The target is a universal stress protein family protein from Reichenbachiella.

Target sequence: MNTNRTLLIPIDFSNASKLAVKYALSNEYKEGDQLILLHCYRLISDDYTSYRDAPRKLKMAIEKKLEIKFNQFSRTLDLDKYGPNIKFGMKLGFTANGIHTLSFECHIDLIVYALKIGKSNHELIELLSSGSTPVMLITEAINLKKNIPNVEKTISSSDFSNQPQHFLNEIYKRPNTPFLVTL

Starting minibinder sequence: MKKIKTAKFKDLDGKDVSIRYSYDTDTYAVGYLSNDGKYLLDSDVDENDNVWAIIYDAKTGKEVTKIKLND

Predicted starting complex, target first:
């Protein structure tokens, strides 16, 4: 019997990712589970023009900034009370690739993915096409102070990818109904 | 600036493979341009300021090869 799961949440330190973490901790996470908070970044030199020809220094500067952001994010969510069961990872690259390669290092049972209003869904589509891990979709419209139904609505990843706007409209109509995308 | 590049390499079974990928010289981001789903590309930087495109077998997650991008 599998009694301990590994949950993965891609975060970008936004309100949407805060809500995804809060949802996971209150509705999916159980004692003994592991929670991985993953941030994938790119080497963008716009703020670091003096490091343009020094990619190692650029990477170090970006990762130092990201550690500060994570510390603030962790304090806002009071994550220290969960102890070593919550891990933060940062990885150069695209999010779908980072999740895919991490899945060969450890088994991931569920991804909790934050949808942002008005943002492109190409990252989610890419994620759904590159792996088989179930993805629970959380929106910025979720109200965690209300009861979250125990019964989730399941969508196949192929159906989602064929009609993404249709399913996004359904999700935003019912932001407190859990939507699970699986193969 | 995004560039379209070709990588030729041997797969994990020793067979010759040719793929196309995108490389953004401003961000060092790489992306596999085929819809066959066979490979994943990431970039990384080593301790000597070398930037690599790392090519993974998408089925196994194993590194197949890597290509130096900043030379």
């Amino acid at each position: 019997m599998n009694t301990n799961r590994t949950l993965l949440i891609p975060i970008d330190f936004s309100n949407a990712s805060k809500l995804a973490v809060k949802y996971a901790l209150s509705n999916e996470y159980k004692e003994g589970d592991q929670l991985i908070l993953l941030h994938c970044y790119r080497l963008i030199s716009d703020d670091y023009t003096s490091y343009r020809d020094a990619p190692r220094k650029l990477k170090m500067a970006i990762e130092k900034k990201l550690e500060i952001k994570f510390n603030q994010f962790s304090r806002t969510l009071d994550l220290d009370k969960y102890g070593p069961n919550i891990k933060f990872g940062m990885k150069l690259g695209f999010t779908a690739n980072g999740i895919h390669t991490l899945s060969f290092e450890c088994h991931i049972d569920l991804i909790v993915y934050a949808l942002k209003i008005g943002k492109s869904n190409h990252e989610l589509i890419e994620l759904l096409s590159s792996g088989s891990t179930p993805v629970m979709l959380i929106t910025e419209a979720i109200n965690l102070k209300k009861n979250i139904p125990n019964v989730e609505k399941t969508i196949s990843s192929s159906d989602f990818s064929n009609q993404p706007q249709h399913f996004l409209n359904e999700i935003y109509k019912r932001p407190n109904t859990p939507f699970l995308v699986t193969l | 600036m995004k560039k379209i590049k070709t990588a030729k390499f041997k797969d994990l079974d020793g067979k010759d493979v040719s793929i196309r990928y995108s490389y953004d010289t401003d961000t060092y981001a790489v992306g596999y341009l085929s819809n066959d789903g066979k490979y994943l590309l990431d970039s990384d930087v080593d301790e000597n300021d070398n930037v690599w495109a790392i090519i993974y077998d998408a089925k196994t997650g194993k590194e197949v090869t890597k290509i130096k991008l900043n030379d």

All structures and outcomes here are computer predictions, with nothing measured in the lab.

## Mutant 1

If Asp26Arg + Ala29Met + Asp42Ser + Glu47Tyr is introduced into the binder, predicted binding stays about the same. Met29 reaches beyond target Phe94 to Arg42 and Gly93, but Tyr47 trades a backbone hydrogen bond to target Arg56 for packing, and Ser42 loses the aspartate's light contacts. Gains and losses may cancel. The starting design remains the parent, the best design so far.

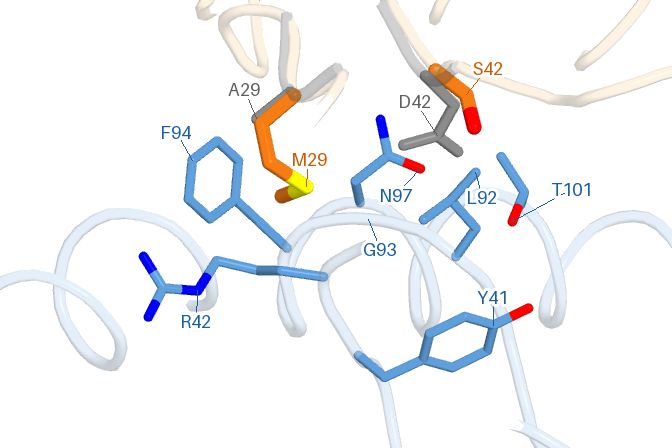
Ala29Met and Asp42Ser near target Arg42, Gly93 and Phe94, with old side chains gray, new ones orange and target residues blue. These views use one predicted model apiece and draw its polar contacts as dashes; only those that persist from model to model count as bonds in the text.

## Mutant 2

Given Tyr28Glu + Leu40Met + Asp46Tyr + Ala58Pro, the model expects weaker binding, and it cannot place the binder reliably. In the parent, Tyr28 lies against target Leu43 and Pro55, and Leu40 against target His100. A charged glutamate probably suits the nonpolar Leu43 patch poorly, though the other mutations may contribute.

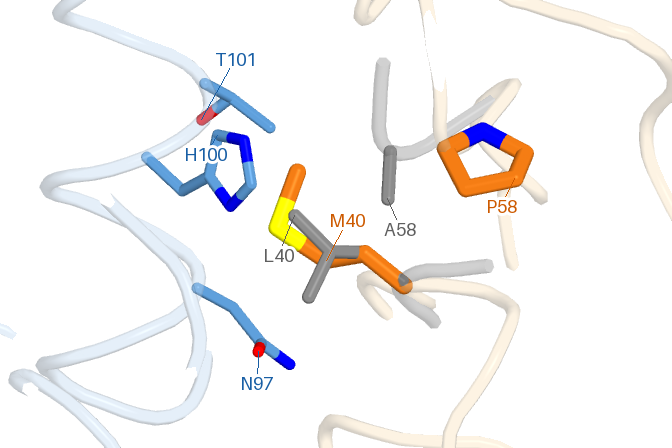
Leu40Met and Ala58Pro overlaid on the parent's pose, near target Asn97, His100 and Thr101.

## Mutant 3

Modelling Leu41Asp + Glu47Arg + Asp49Glu + Lys59Arg suggests much poorer binding, with no dependable docking. The parent's backbone hydrogen-bonds to target Asn97 at Leu41 and to target Arg56 at Glu47, while binder Asp49 bonds to the Arg56 backbone. Changing charge or reach at these positions could unsettle both regions.

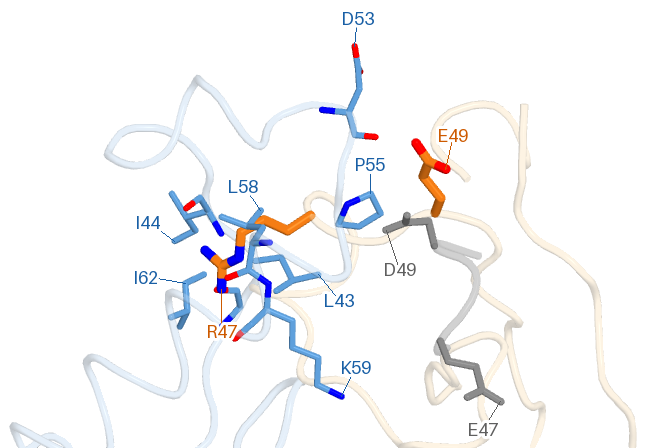
Asp49Glu and Glu47Arg overlaid on the parent's pose, near target Asp53, Pro55 and Lys59.

## Mutant 4

In the Asp26Ser + Val45Ser + Tyr56Leu + Gly61Leu mutant, predicted recognition of the target is far poorer than in the parent. The binder's placement becomes uncertain. The parent's Val45 nestles against target Pro55, Arg56 and Lys59, and its Tyr56 against target Thr101. Serine and leucine would offer less packing surface, which may explain the loss.

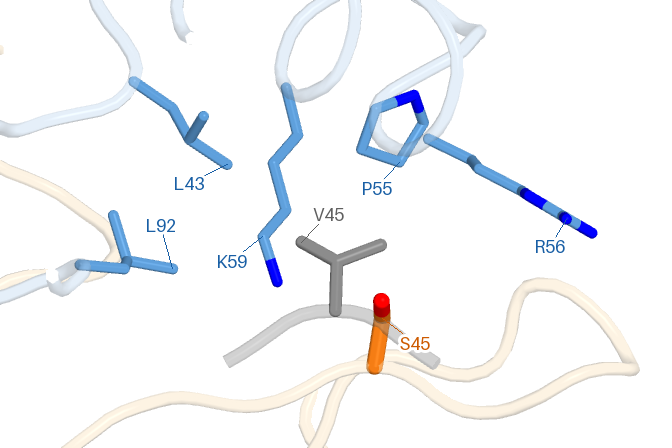
Val45Ser overlaid on the parent's pose, near target Pro55, Arg56 and Lys59.

## Mutant 5

With Tyr28Phe + Leu33Ile + Ser43Val + Glu63Lys, the predicted verdict is essentially no change, and the parent stays. Phe28 still covers target Leu43 and Pro55, so the tyrosine hydroxyl appears dispensable. Val43 makes fuller contact with target Leu92, while binder Asp44 loses its salt bridge to target Lys59. Positions 33 and 63 make no lasting contact.

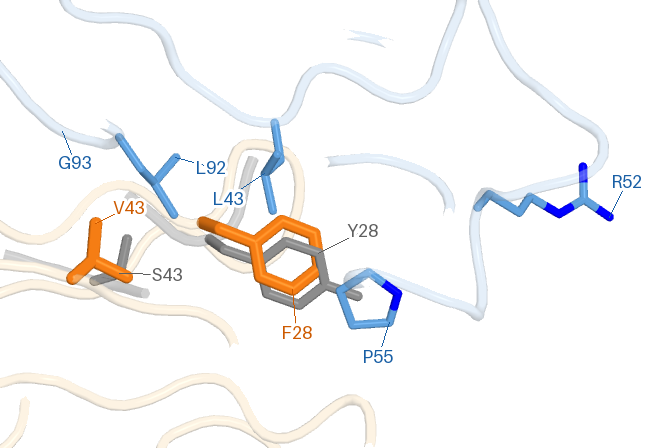
Tyr28Phe and Ser43Val near target Leu43, Pro55 and Leu92.

## Mutant 6

Given Asp26Val + Val30Asp + Val45Tyr + Asp49Trp, binding is expected to fall sharply, and no trustworthy complex emerges. The parent's Val45 and Asp49 fit around target Pro55 and Arg56, where large aromatic rings may not find room. Asp30 would also put a charge near the nonpolar target Phe94.

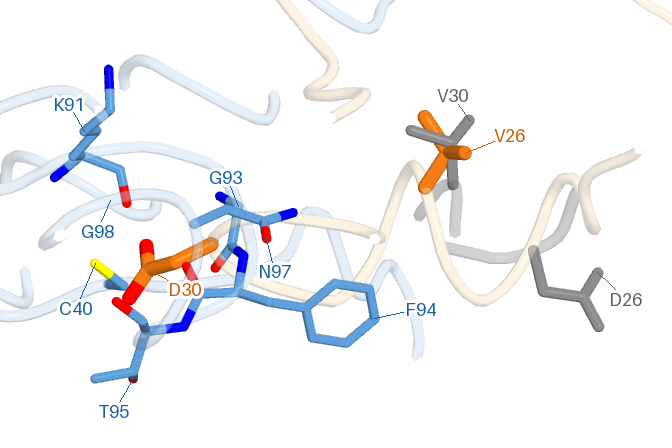
Val30Asp and Asp26Val overlaid on the parent's pose, with target Gly93, Phe94 and Asn97.

## Mutant 7

Modelling Thr27Asp alone suggests much poorer binding, leaving the binder without a reliable position. The parent's Thr27, in a loop, forms a backbone-to-backbone hydrogen bond with target Leu43 and rests on target Ile44. Aspartate probably brings a charge too close to these hydrophobic residues, or distorts the loop.

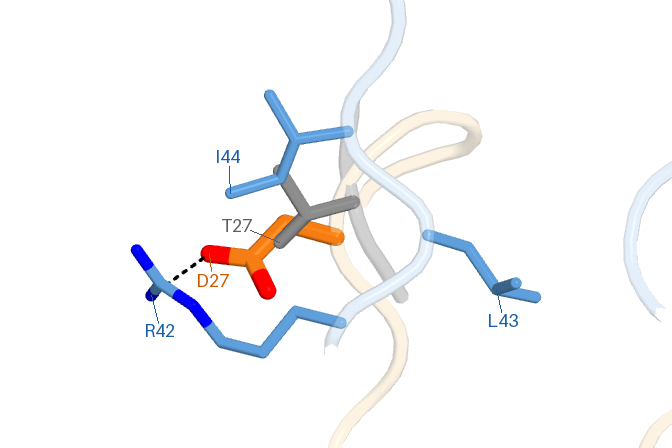
Thr27Asp near target Arg42, Leu43 and Ile44.

## Mutant 8

In the Thr27Ser + Ala29Ser + Asp42Ser + Ser43Glu mutant, predicted recognition improves, making this the new parent. Ser29 stays against target Phe94 and adds a hydrogen bond to target Arg42. Glu43 leans on target Leu92, plausibly through its methylene groups, while Ser42 only grazes the surface.

There are losses too: Ser27 gives up the backbone bond to target Leu43, and Asp44 its salt bridge to target Lys59. The new contacts may outweigh these, but no single mutation can take the credit.

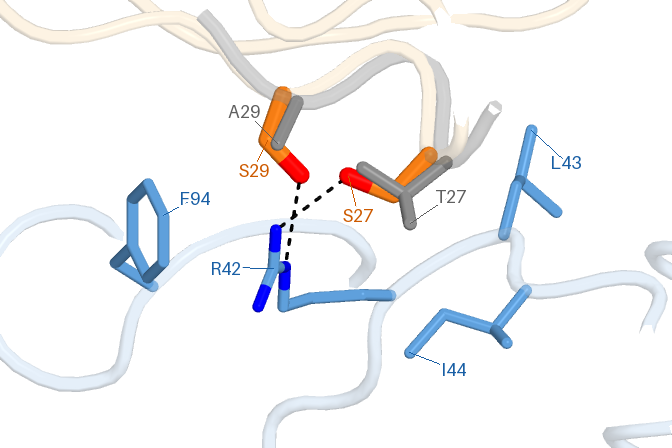
Thr27Ser and Ala29Ser near target Arg42, Leu43, Ile44 and Phe94.

## Mutant 9

If Tyr28Leu is introduced, predicted binding is impaired. Leucine keeps contact with target Leu43 but no longer reaches target Pro55. Aromatic rings stack well on proline, and phenylalanine keeps that contact in mutant 5, so this strand position seems to need a ring as well as hydrophobicity.

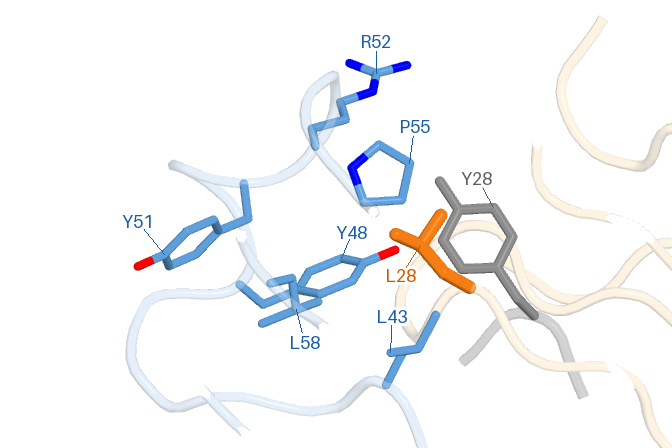
Tyr28Leu near target Leu43, Arg52 and Pro55.

## Mutant 10

Given Leu41Ile + Glu43Ser + Asp44Leu + Ala58Ile, the model expects diminished binding. Positions 41, 43 and 44 keep their contacts, and Ile58 now meets target His100. The binder regains its backbone bond to target Leu43 and reaches target Glu126 and Ser130, but Ser29 loses its bond to target Arg42. That loss or the bulk at 58 may matter, though the contacts give no clear explanation.

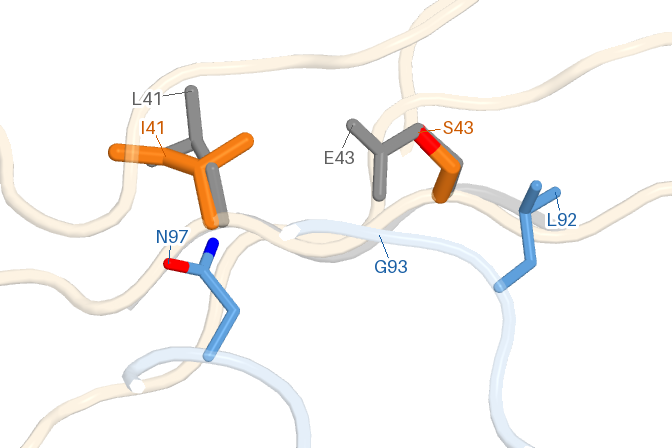
Glu43Ser and Leu41Ile near target Leu92, Gly93 and Asn97.

## Mutant 11

Modelling Asp26Glu + Ser42Glu + Glu43Asp + Glu47Met points to far weaker binding and an uncertain arrangement of the chains. Of these positions, the parent's Glu43 makes the firmest contact, with target Leu92. Aspartate has less hydrocarbon to offer there, and Glu42 may crowd a spot where serine just brushes target Leu92 and Thr101.

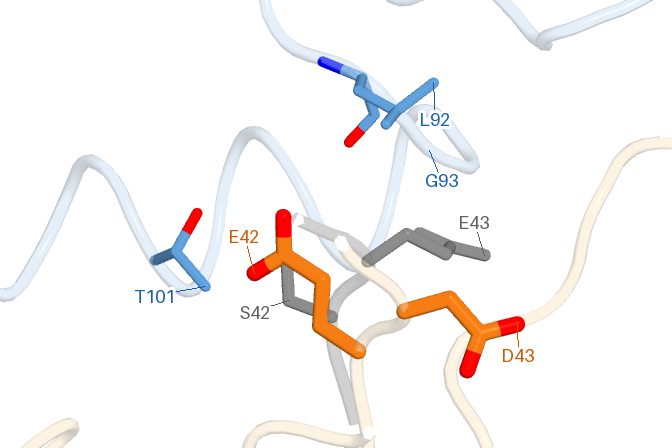
Glu43Asp and Ser42Glu overlaid on the parent's pose, near target Leu92, Gly93 and Thr101.

## Mutant 12

In the Ser29Phe + Val45Trp + Tyr56Trp + Thr60Phe mutant, computed recognition is far below the parent's, with no convincing docking. Every mutation adds bulk. Phe29 cannot reproduce serine's side-chain hydrogen bonding near target Arg42, and Trp45 may be too large for valine's place against target Pro55, Arg56 and Lys59.

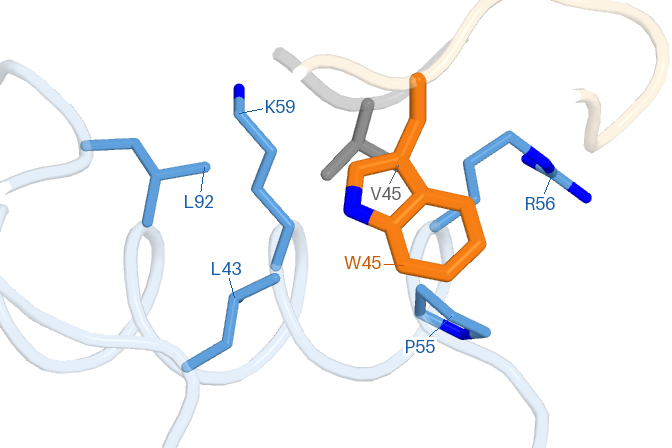
Val45Trp overlaid on the parent's pose, near target Pro55, Arg56 and Lys59.

## Mutant 13

If Lys2Arg + Lys8Thr + Leu33Ile + Leu40Ala is introduced, predicted binding improves, and all four mutations carry forward. Only position 40 steadily touches the target, where alanine meets both His100 and Phe104. Binder Tyr56 also gains target Phe104, and the backbone bond to target Asn97 passes from binder Leu41 to Val30. The smaller side chain may let this target helix settle closer, although Leu40Ala is not tested alone.

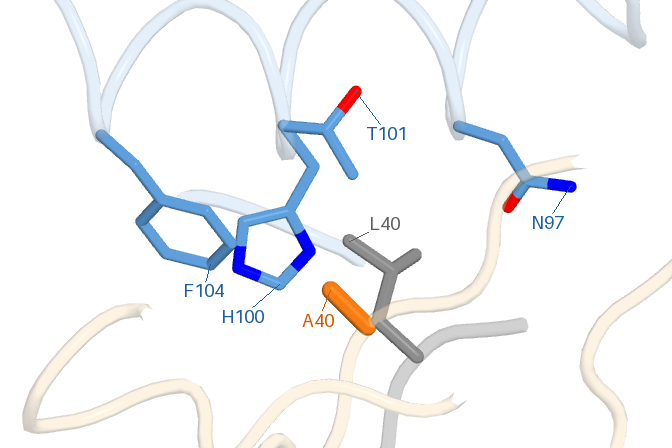
Leu40Ala near target Asn97, His100, Thr101 and Phe104.

## Mutant 14

Given Tyr39Trp + Ser42Lys + Ala58Pro + Gly61Asn, the model expects greatly diminished binding. Trp39 still only skims target His100, and Lys42 and Asn61 make no lasting contact. Pro58 meets target Phe104, but binder Tyr56 loses it, and Ala40 loses target His100. Binder Arg2 and Asp24 now reach target Phe94, and Arg2 pairs with target Glu126, suggesting a shift into a less favorable pose.

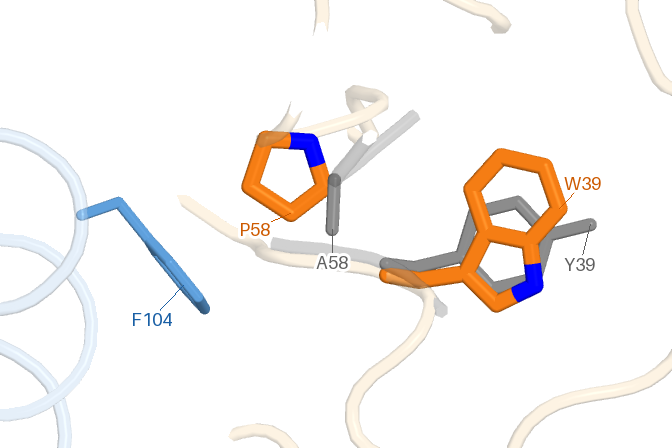
Ala58Pro and Tyr39Trp with target Phe104, the parent overlaid on the mutant's pose.

## Mutant 15

Modelling Ala58Ile by itself suggests poorer binding. The loop alanine lightly touches target His100 and Phe104, whereas isoleucine presses on His100. More contact does not help here, perhaps because the branched side chain hinders close seating of the target helix. The same mutation may contribute to the decline in mutant 10.

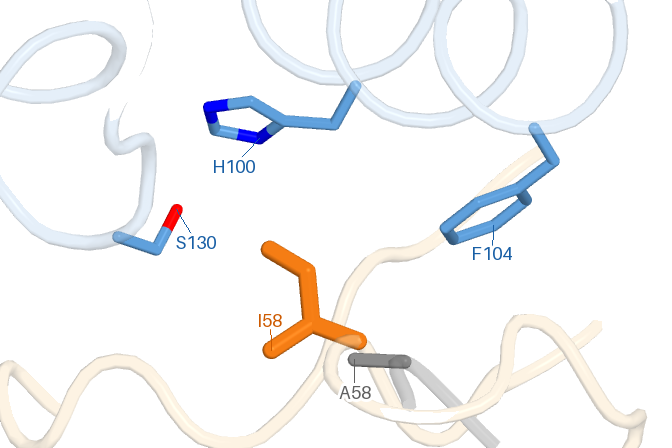
Ala58Ile near target His100, Phe104 and Ser130.

## Mutant 16

In the Asp24Glu + Val30Asn + Glu47Leu + Gly61Leu mutant, predicted recognition is much worse than in the parent, and the binding mode is unresolved. The parent's Asp24 forms a salt bridge with target Arg42, and its Val30 backbone bonds to target Asn97. A longer acid and a poorer strand former could disturb these links, while replacing Gly61 may strain its loop.

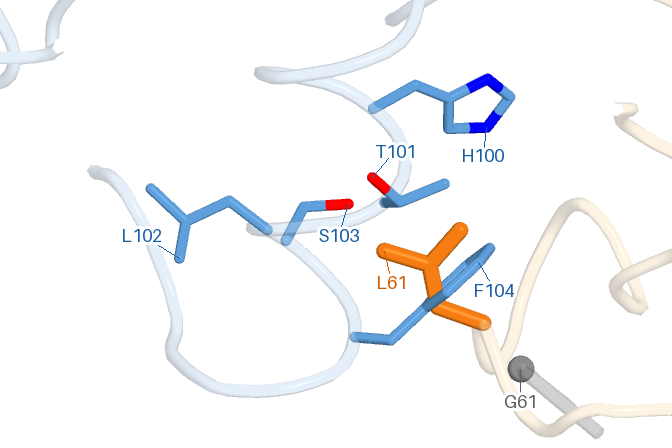
Gly61Leu overlaid on the parent's pose, near target His100, Thr101 and Phe104.

## Mutant 17

If Tyr32Phe is introduced, the predicted verdict is improved binding, and the mutant becomes the parent. Neither ring steadily contacts the target. Elsewhere, Ser27 recovers the backbone bond with target Leu43, and Leu41 settles against target Asn97. The effect seems indirect, and the contacts do not show how removing the hydroxyl produces it.

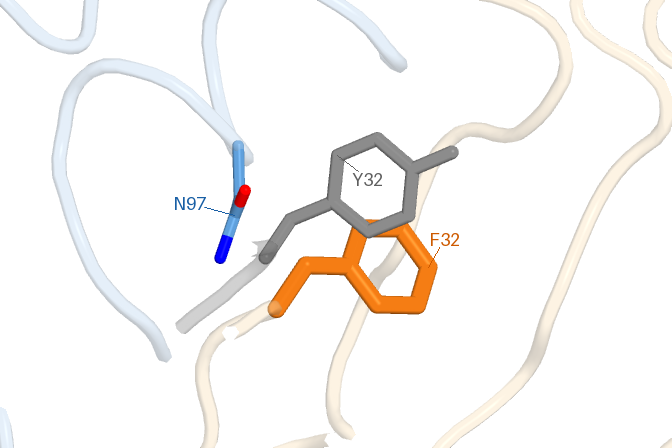
Tyr32Phe with target Asn97.

## Mutant 18

Given Tyr28Glu + Ser29Gly + Asp49Glu + Tyr56Arg, the model expects weaker binding. Glu28 exchanges packing on target Leu43 and Pro55 for a backbone bond to target Arg42. Gly29 only grazes target Phe94, and Arg56 loses target Thr101 and most contact with target Phe104. Glu49 keeps the aspartate's contacts. New polar links, including a salt bridge from binder Glu43 to target Arg42, apparently cannot replace the lost packing.

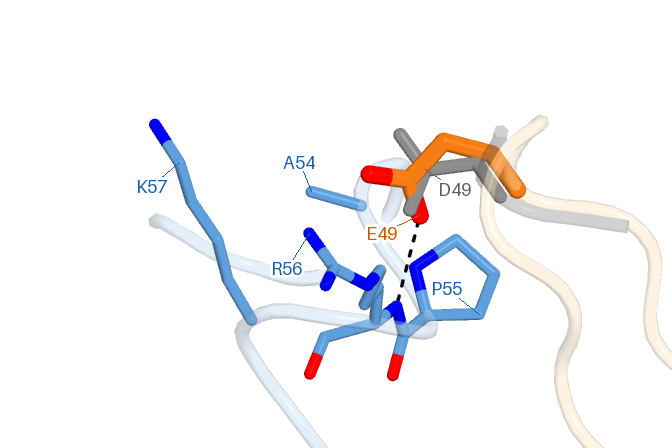
Asp49Glu near target Ala54, Pro55, Arg56 and Lys57.

## What the target favors

The best design is mutant 17, predicted to bind far better than the start. It carries Lys2Arg + Lys8Thr + Thr27Ser + Ala29Ser + Tyr32Phe + Leu33Ile + Leu40Ala + Asp42Ser + Ser43Glu.

Final sequence: MRKIKTATFKDLDGKDVSIRYSYDTDSYSVGFISNDGKYALSEDVDENDNVWAIIYDAKTGKEVTKIKLND

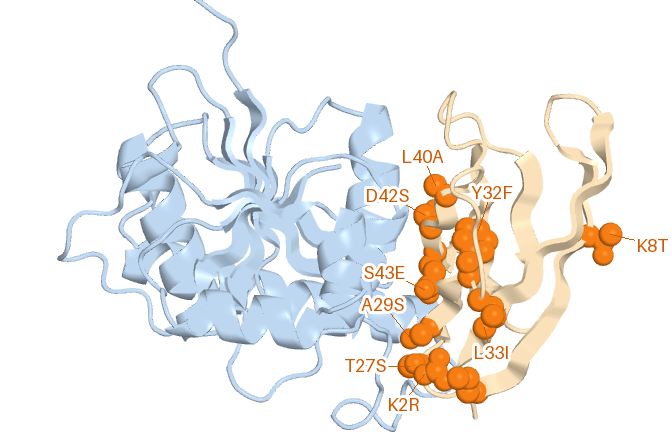
The final complex, with the target pale blue, the binder pale orange and side chains that differ from the start as orange spheres.

Around target Leu43, Pro55 and Arg56, the predictions favor a small, uncharged binder residue at 27 for backbone pairing and an aromatic ring at 28. Compact valines at 45 and 51 complete this patch, with binder Asp49 bonding to the target Arg56 backbone.

Along target Leu92 to Phe104, they favor small binder side chains at 29, 40, 42 and 58. Glu43 rests on target Leu92, Val30 and Leu41 hold target Asn97, and Tyr56 covers target Thr101 and Phe104. Phenylalanine is preferred over tyrosine at 32, despite making no steady contact.

The clearest things to avoid, each tested alone, are aspartate at 27, leucine at 28 and isoleucine at 58. Combined mutations also argue, less directly, against glutamate at 28, long charged residues at 42, and replacing binder Val30, Val45, Tyr56 or Gly61.